The target was GrpE from Pseudomonadota, the nucleotide exchange factor of the chaperone DnaK. The site was a set of β-strands and adjoining loops, where nonpolar side chains lay among polar and charged ones.

Target sequence: MQENDDLPPEQGGTRENPRTADPAADAFAAPEQDALAAAEAKAGDNWNRYLRAVAELDNYRKRASRDVENAHRYANEKFAREMLNVKDSLEMGLEAAANADVQTLLEGKAATLKLLAAALERFGITEIDSEGEPFDPELHEAMATQESAEAEPDSVLTVVQKGYRINGRLLRPARVIVARAAERTEP

Starting sequence of the 93-residue minibinder: GKINYERFDFEYDGLKGKIDIDYEKDKNGNLVNIEVWITAKAKNEKQQEKFEEVLEDPEVQGYVSAIKNEKNLKILVFKTDDLIDVIKEKMAQ

Folding the sequences together gives this model.
């Protein structure tokens, strides 16, 4: 031995044993030595397979980590390109404004808005339909309440700022005016 | 002429405030005859005095004036929300 354990190898200084001169004794030990040698070789092979598996796992972990980091770093590239198209449209509209009448400016603005809305939709960003619905704190943020005899109490009267989802998840709530019951005064 | 009553509640450090805005809409849907009422229940007299001082602050009064001249409801709501933030900032000074 040693010894399949953690001792420093200082094996060389082991007890010296004069070599046996009996070749037949060596021959009778050969089947046990052959089984031990085969077991040690298999253990060594399994250890090398284990070390290769650990190295491969580590390489996969490093690659996966790098891929996630790159995905985060560049996640916005396609969306950013769409936003640049919207920016270009706005800039062209401003350059044209000095020579345009109001109707032409409104048409340009509507076209730019349509371009933006289409880009948002392509990236899974959809508007929350809120007007006339019951107030839902999961979807809406109440900015104010307004007395109304006509609307259901606690319903959304006005959408001040539209809410949106991204891929089904809430991106931002709608900011709304919520109906409250009118204070009544009987004649 | 139907009068509309909007109420904005806010809270700051135990102060419970509200801004009530009364308005009418003309034929085109523009806001007219806007009245702004800012009231609060302070946690103590010192805070009440500070609140009253804040209401007289020129920046606060500037927002009140802008709100009273606003024609669009959605913009009025945003300006009133901004006014609330300014009131809170002045209260913290």
């Amino acid at each position: 031995m040693q010894e399949n354990d953690d001792l420093p190898p200082e094996q060389g200084g082991t007890r010296e044993n004069p070599r046996t001169a009996d070749p037949a004794a060596d021959a009778f030990a050969a089947p046990e030595q052959d089984a031990l040698a085969a077991a040690e070789a298999k253990a060594g092979d399994n250890w090398n397979r284990y070390l290769r598996a650990v190295a491969e796992l580590d390489n996969y972990r490093k690659r996966a980590s790098r891929d996630v980091e790159n995905a985060h770093r560049y996640a916005n590239e396609k969306f950013a390109r769409e936003m640049l198209n919207v920016k270009d449209s706005l800039e062209m509209g401003l350059e044209a404004a000095a020579n345009a009448d109001v109707q032409t400016l409104l048409e340009g603005k509507a076209a730019t808005l349509k371009l933006l809305a289409a880009a948002l939709e392509r990236f899974g960003i959809t508007e929350i339909d809120s007007e006339g619905e019951p107030f839902d704190p999961e979807l809406h943020e109440a900015m104010a309440t307004q007395e109304s005899a006509e609307a259901e109490p606690d319903s959304v009267l006005t959408v001040v700022q539209k809410g949106y989802r991204i891929n089904g998840r809430l991106l931002r709530p709608a900011r709304v005016i919520v109906a409250r019951a009118a204070e009544r005064t009987e004649p | 002429g139907k009068i509309n009553y909007e109420r904005f509640d806010f809270e700051y450090d135990g102060l419970k405030g509200k801004i009530d805005i009364d308005y009418e809409k003309d034929k085109n849907g523009n806001l007219v005859n806007i009245e702004v009422w800012i009231t609060a229940k302070a946690k103590n007299e010192k805070q009440q005095e500070k609140f009253e001082e804040v209401l007289e602050d020129p920046e606060v009064q500037g927002y009140v004036s802008a709100i009273k001249n606003e024609k669009n409801l959605k913009i009025l709501v945003f300006k009133t929300d901004d006014l609330i933030d300014v009131i809170k900032e002045k209260m913290a000074q």

All structures and outcomes described here were computational predictions, assessed at the binding interface, and none was measured. Initially, binder strand 1 ran alongside target Met143 to Gln146, and binder helix 3 lay across target Met143, Val160 and Ile177. Residues numbered above 140 belong to the target and all others to the binder. Each variant was made from and compared with the parent sequence, the best design up to that point, and replaced it only if predicted to bind better.

Had p.Glu6Leu/p.Val77Ala been made in the starting design, binding would probably have been greatly improved. On strand 1, Leu6 met target Gln146 and Ile177 as glutamate had, but without placing a charge beside the isoleucine. On helix 3, Ala77 kept only Val160, whereas valine had also reached Met143 and Ile177. Elsewhere, binder Tyr23 gained a hydrogen bond to Gln146, Tyr5 came against Arg180, and Arg7 was no longer near that like charge. Removing charge and bulk may have let the binder settle better, though neither mutation was tested alone. Both were carried forward.

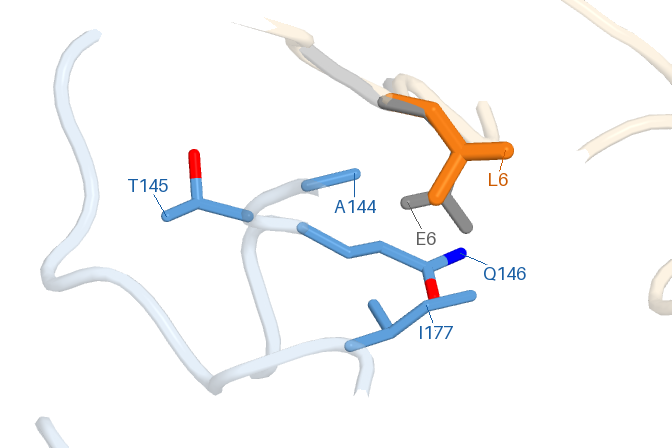
The p.Glu6Leu mutation, with the old side chain in gray, the new one in orange, and target Ala144, Thr145, Gln146 and Ile177 in blue. Dashes in these pictures mark polar contacts in a single prediction; the description keeps to bonds found in a majority of the models.

When p.Leu6Thr was introduced into the parent sequence, predicted binding improved. Threonine gave up the contact with Ile177 but stayed against Gln146 and formed a hydrogen bond to it. Binder Tyr5 shifted from Arg180 to Glu147, with which it paired backbone to backbone, while Arg7 again approached Arg180. Threonine suits β-strands, and the longer pairing may have contributed. This variant became the parent sequence.

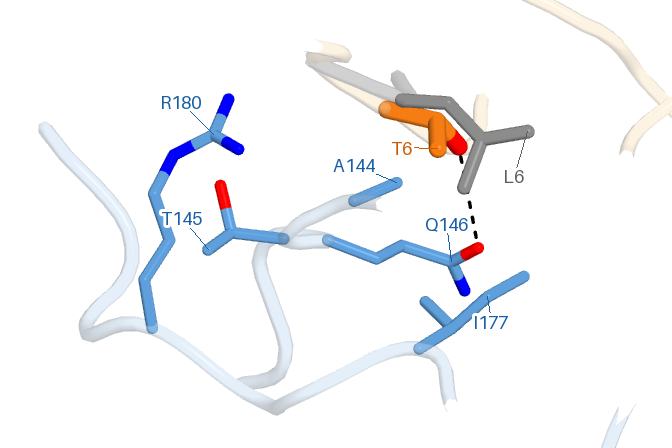
The p.Leu6Thr mutation beside target Gln146, Ile177 and Arg180.

The pair p.Arg7Pro/p.Tyr23His, compared with the parent sequence, was predicted to reduce affinity sharply. Arg7 had formed a backbone hydrogen bond with target Thr145, and Tyr23, on strand 2, had bonded to Gln146. The variant could not be placed reliably, so its contacts were unknown. Proline lacks an amide hydrogen and fits strands poorly, making disrupted pairing a plausible cause.

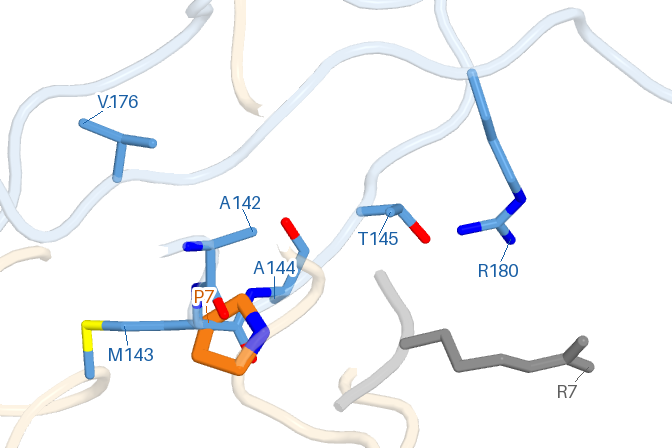
The p.Arg7Pro mutation, overlaid on the parent pose, near target Ala144, Thr145 and Arg180.

The p.Thr6Tyr/p.Phe8Leu/p.Leu73Arg variant's affinity was estimated to be far below that of the parent sequence. Previously, Thr6 had bonded to Gln146, its strand neighbor Phe8 had covered Met143 and Ala144, and Leu73 of helix 3 had rested on Ile177. No dependable binding geometry emerged. Crowding at position 6, loss of the ring at 8 or a charge beside Ile177 could each have been responsible.

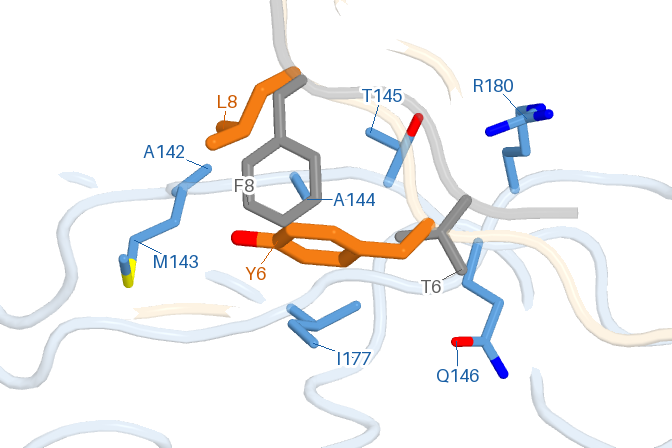
The p.Thr6Tyr/p.Phe8Leu mutations, overlaid on the parent pose, with target Met143, Ala144, Gln146 and Ile177.

Had p.Tyr5His/p.Lys79Leu/p.Asp81Ser been made, binding would probably have been little affected. His5 retained the backbone pairing and packing with Glu147 and added a backbone hydrogen bond to Arg180. On helix 3, Ser81 replaced aspartate's Met143 contact and Arg175 salt bridge with a hydrogen bond to Arg175, while neither residue at position 79 consistently reached the target. These exchanges may have been minor or may have offset one another. The parent sequence was retained.

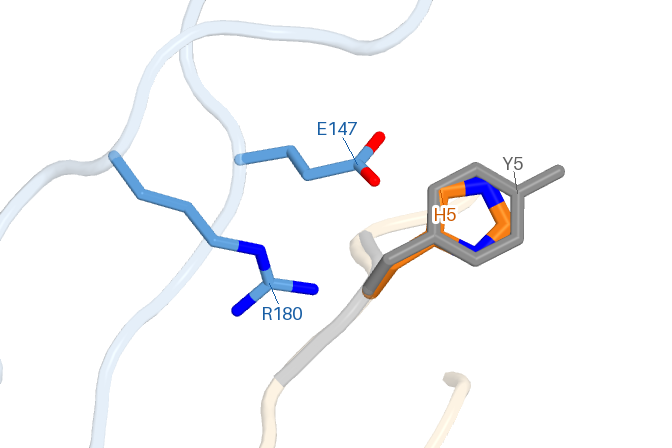
The p.Tyr5His mutation beside target Glu147 and Arg180.

When p.Arg7Glu/p.Tyr23Phe/p.Ala77Asp was introduced, modelled binding fell steeply. No trustworthy pose was obtained. Ala77 had sat against Val160, where a carboxylate would likely be costly to bury, and Phe23 lacked the hydroxyl that presumably bonded to Gln146. Glu7 reversed the charge near Arg180 at the position paired with Thr145, but its effect could not be separated from the others. These mutations were discarded.

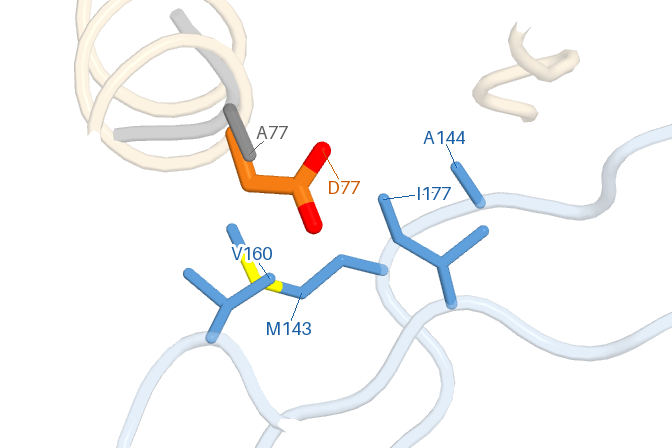
The p.Ala77Asp mutation, overlaid on the parent pose, near target Met143, Val160 and Ile177.

The combination p.Asn4His/p.Thr6Leu/p.Phe78Leu, compared with the parent sequence, was predicted to enhance affinity. Leu6 exchanged threonine's hydrogen bond to Gln146 for nonpolar contacts with Ala144 and Ile177, and binder Tyr23 now lay against Gln146 as well as bonding to it. On helix 3, Leu78 kept Val160 but lost Gln161, while His4 on strand 1 only grazed Gln146, as asparagine had. Burial of Leu6 might have helped, but threonine had earlier outperformed leucine here, so any such benefit presumably depended on the accompanying mutations. All three were carried forward.

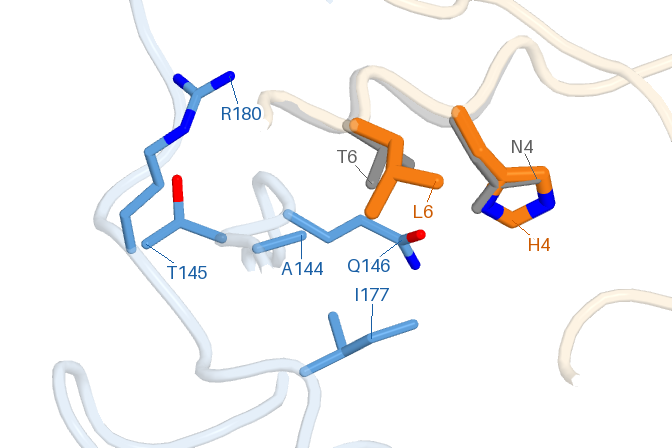
The p.Asn4His/p.Thr6Leu mutations with target Ala144, Gln146 and Ile177.

The p.Leu6Ile/p.Leu73Gln/p.Asp81Gly variant's affinity was estimated to be lower than that of the parent sequence. Ile6 touched Gln146 instead of Ala144 and Ile177, and Gln73 traded Ile177 for hydrogen bonds to Gln146 and Thr158. Gly81 lost both Met143 and the Arg175 salt bridge, and Tyr23 no longer lay against Gln146. The new polar bonds apparently did not repay these losses.

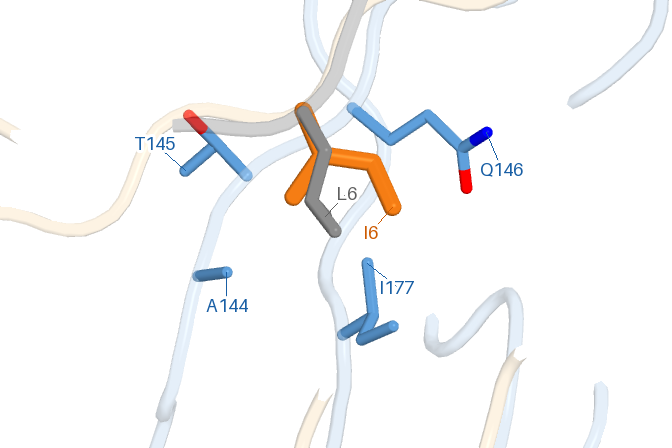
The p.Leu6Ile mutation beside target Ala144, Gln146 and Ile177.

Had p.Tyr23Phe/p.Leu73Phe/p.Lys74Arg been made, binding would probably have been compromised. Phe23 lost the hydrogen bond to Gln146 and scarcely reached it. On helix 3, Phe73 added Thr158 to its Ile177 contact, while Arg74 left Thr158, kept Val160 and bonded to the Val159 backbone. The missing hydroxyl or the bulkier helix face may have outweighed the added contacts.

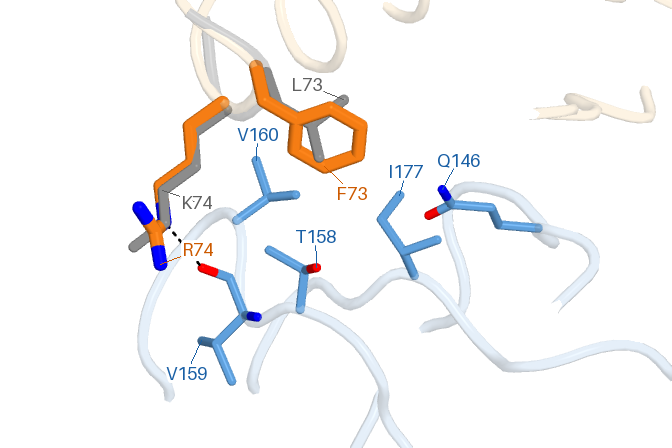
The p.Leu73Phe/p.Lys74Arg mutations with target Thr158, Val159, Val160 and Ile177.

When p.Leu73Gln/p.Lys74Leu/p.Leu78Phe was introduced, predicted binding was severely weakened. The original helix residues had together covered Ile177, Thr158 and Val160, and the placement of their replacements was uncertain. Phe78 had been tolerated in earlier designs, which cast more suspicion on the polar residue at 73 and the loss of the long lysine at 74.

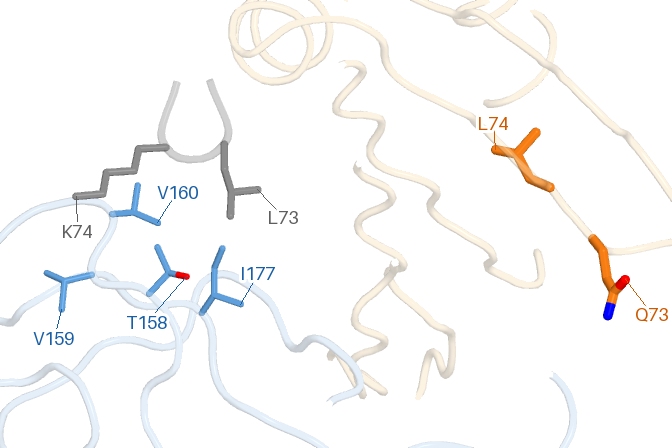
The p.Leu73Gln/p.Lys74Leu mutations, overlaid on the parent pose, with target Thr158, Val160 and Ile177.

The pair p.Lys2Arg/p.Tyr23His, compared with the parent sequence, was predicted to preserve affinity. Arg2, in a loop, lost lysine's salt bridge to Glu150, and His23 only brushed Gln146 instead of bonding to it. Neither interaction therefore seemed essential, which also pointed toward proline in the earlier variant containing His23. The mutations were not adopted.

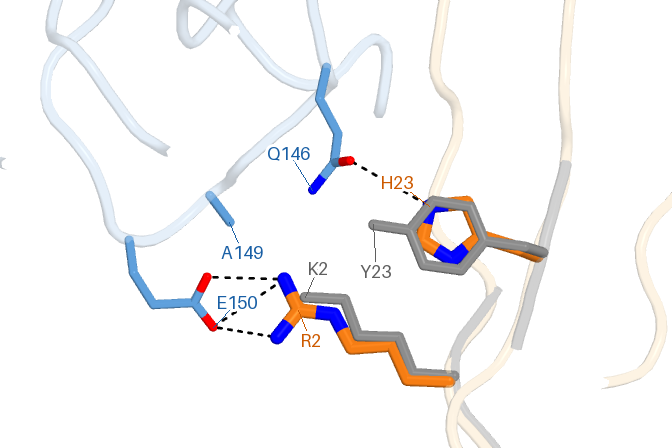
The p.Lys2Arg/p.Tyr23His mutations with target Gln146, Ala149 and Glu150.

The p.Asp81Tyr variant's affinity was estimated to be close to that of the parent sequence. Tyrosine kept the Met143 contact, lay against Arg175 in place of the salt bridge, and formed a hydrogen bond to Glu141. A negative charge thus appeared replaceable here, but Asp81 was retained.

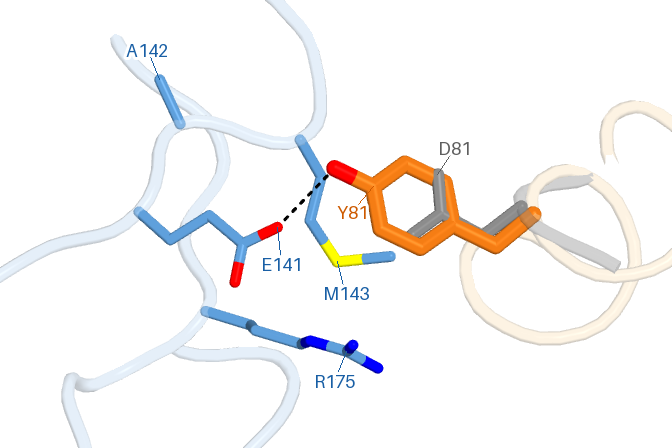
The p.Asp81Tyr mutation beside target Glu141, Met143 and Arg175.

Had p.Arg7Tyr/p.Tyr23Arg been made, binding would probably have stayed much the same. Tyr7 preserved the backbone bond with Thr145, removed the like charge near Arg180, lay against Arg180 and Glu147, and bonded to the latter. Binder Leu73 also reached Thr158. Arg23, however, lost hold of Gln146, possibly cancelling a gain on strand 1. The parent sequence stood.

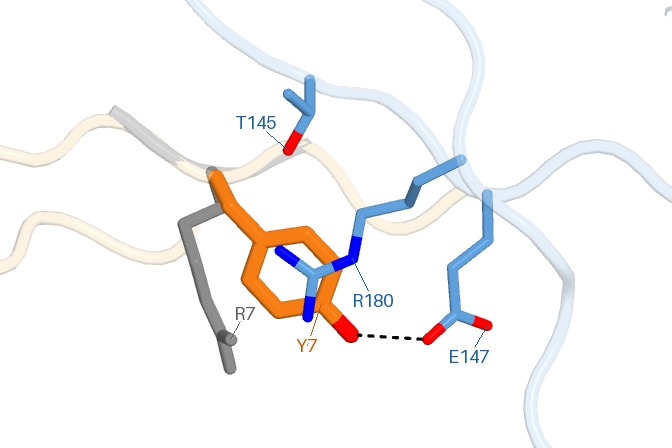
The p.Arg7Tyr mutation beside target Thr145, Glu147 and Arg180.

When p.Leu6Phe/p.Leu73Ile/p.Lys74Arg was introduced, computed binding was greatly weakened. Phe6 kept Ile177 but moved from Ala144 to Gln146, and Ile73 lost steady contact with the target. Arg74 left Thr158, stayed on Val160 and bonded to the Val159 and Val160 backbone. Binder Tyr5 lost its pairing with Glu147, and Tyr23 its packing with Gln146. Altered shapes around Ile177 may have pried part of strand 1 away.

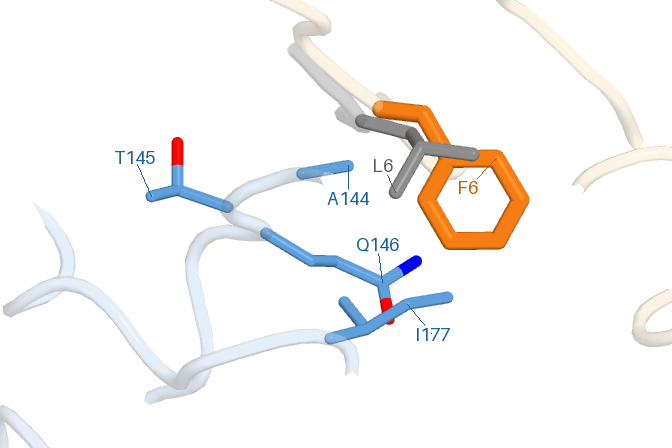
The p.Leu6Phe mutation beside target Ala144, Gln146 and Ile177.

The pair p.His4Thr/p.Phe8Tyr, compared with the parent sequence, was predicted to reduce affinity. Thr4 engaged Gln146 more fully than histidine had, and Tyr8 still covered Met143 and Ala144, so local contacts did not explain the decline. A small displacement might have, since Tyr5 lost both pairing and packing with Glu147 and Tyr23 no longer lay against Gln146.

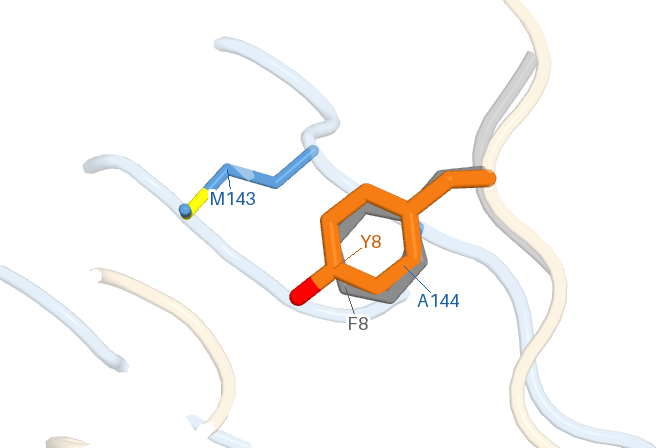
The p.Phe8Tyr mutation beside target Met143 and Ala144.

The p.Tyr5Arg variant's affinity was estimated to be similar to that of the parent sequence. Arg5 only skimmed Thr145 to Glu147, losing tyrosine's backbone bonds to Glu147 and Arg180. Leu6 shifted from Ala144 to Gln146, from which Tyr23 withdrew its packing. The contacts did not explain why this cost so little, and the mutation was not kept.

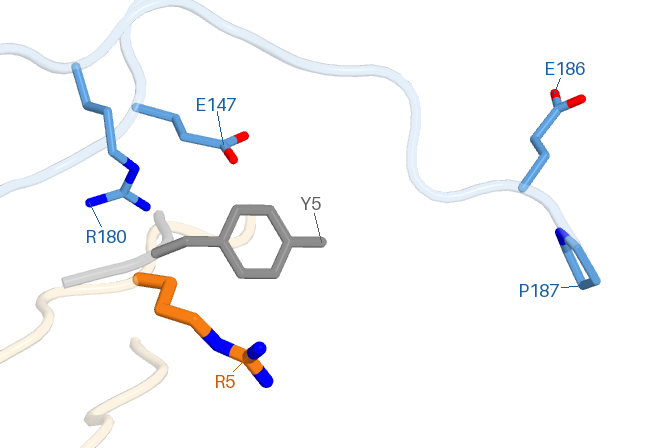
The p.Tyr5Arg mutation with target Glu147, Arg180, Glu186 and Pro187.

The best design overall carried p.Asn4His/p.Glu6Leu/p.Val77Ala/p.Phe78Leu. Its interface was modelled with confidence, and its predicted binding was far better than that of the starting design.

Final sequence: GKIHYLRFDFEYDGLKGKIDIDYEKDKNGNLVNIEVWITAKAKNEKQQEKFEEVLEDPEVQGYVSAIKNEKNLKILALKTDDLIDVIKEKMAQ

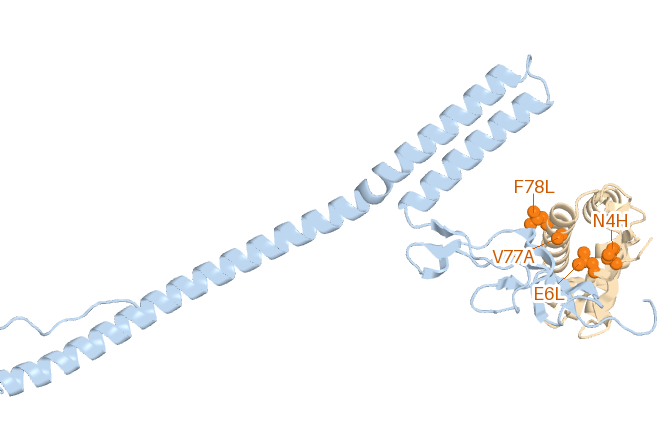
The final complex, with the target in pale blue, the binder in pale orange, and side chains that differ from the start as orange spheres.

The predictions favored a binder that paired strand 1 with the target backbone around Thr145 and covered Met143, Ala144, Val160 and Ile177 with well-fitted side chains. On the strand, this meant leucine or threonine at position 6, depending on context, a residue capable of backbone pairing at 7, and phenylalanine at 8. On helix 3, it meant leucine at 73 and 78, lysine at 74 and a small nonpolar residue at 77. Tyr23 offered a partner for Gln146 but was replaceable in some variants, as was Asp81 beside Arg175, and positions 2, 5 and 79 tolerated the changes tried. Disfavored variants contained proline in the paired strand, aspartate at 77, glycine at 81, aromatic residues or isoleucine at 6, or replacements of Phe8, Leu73 or Lys74, although each of these was tested only alongside other mutations.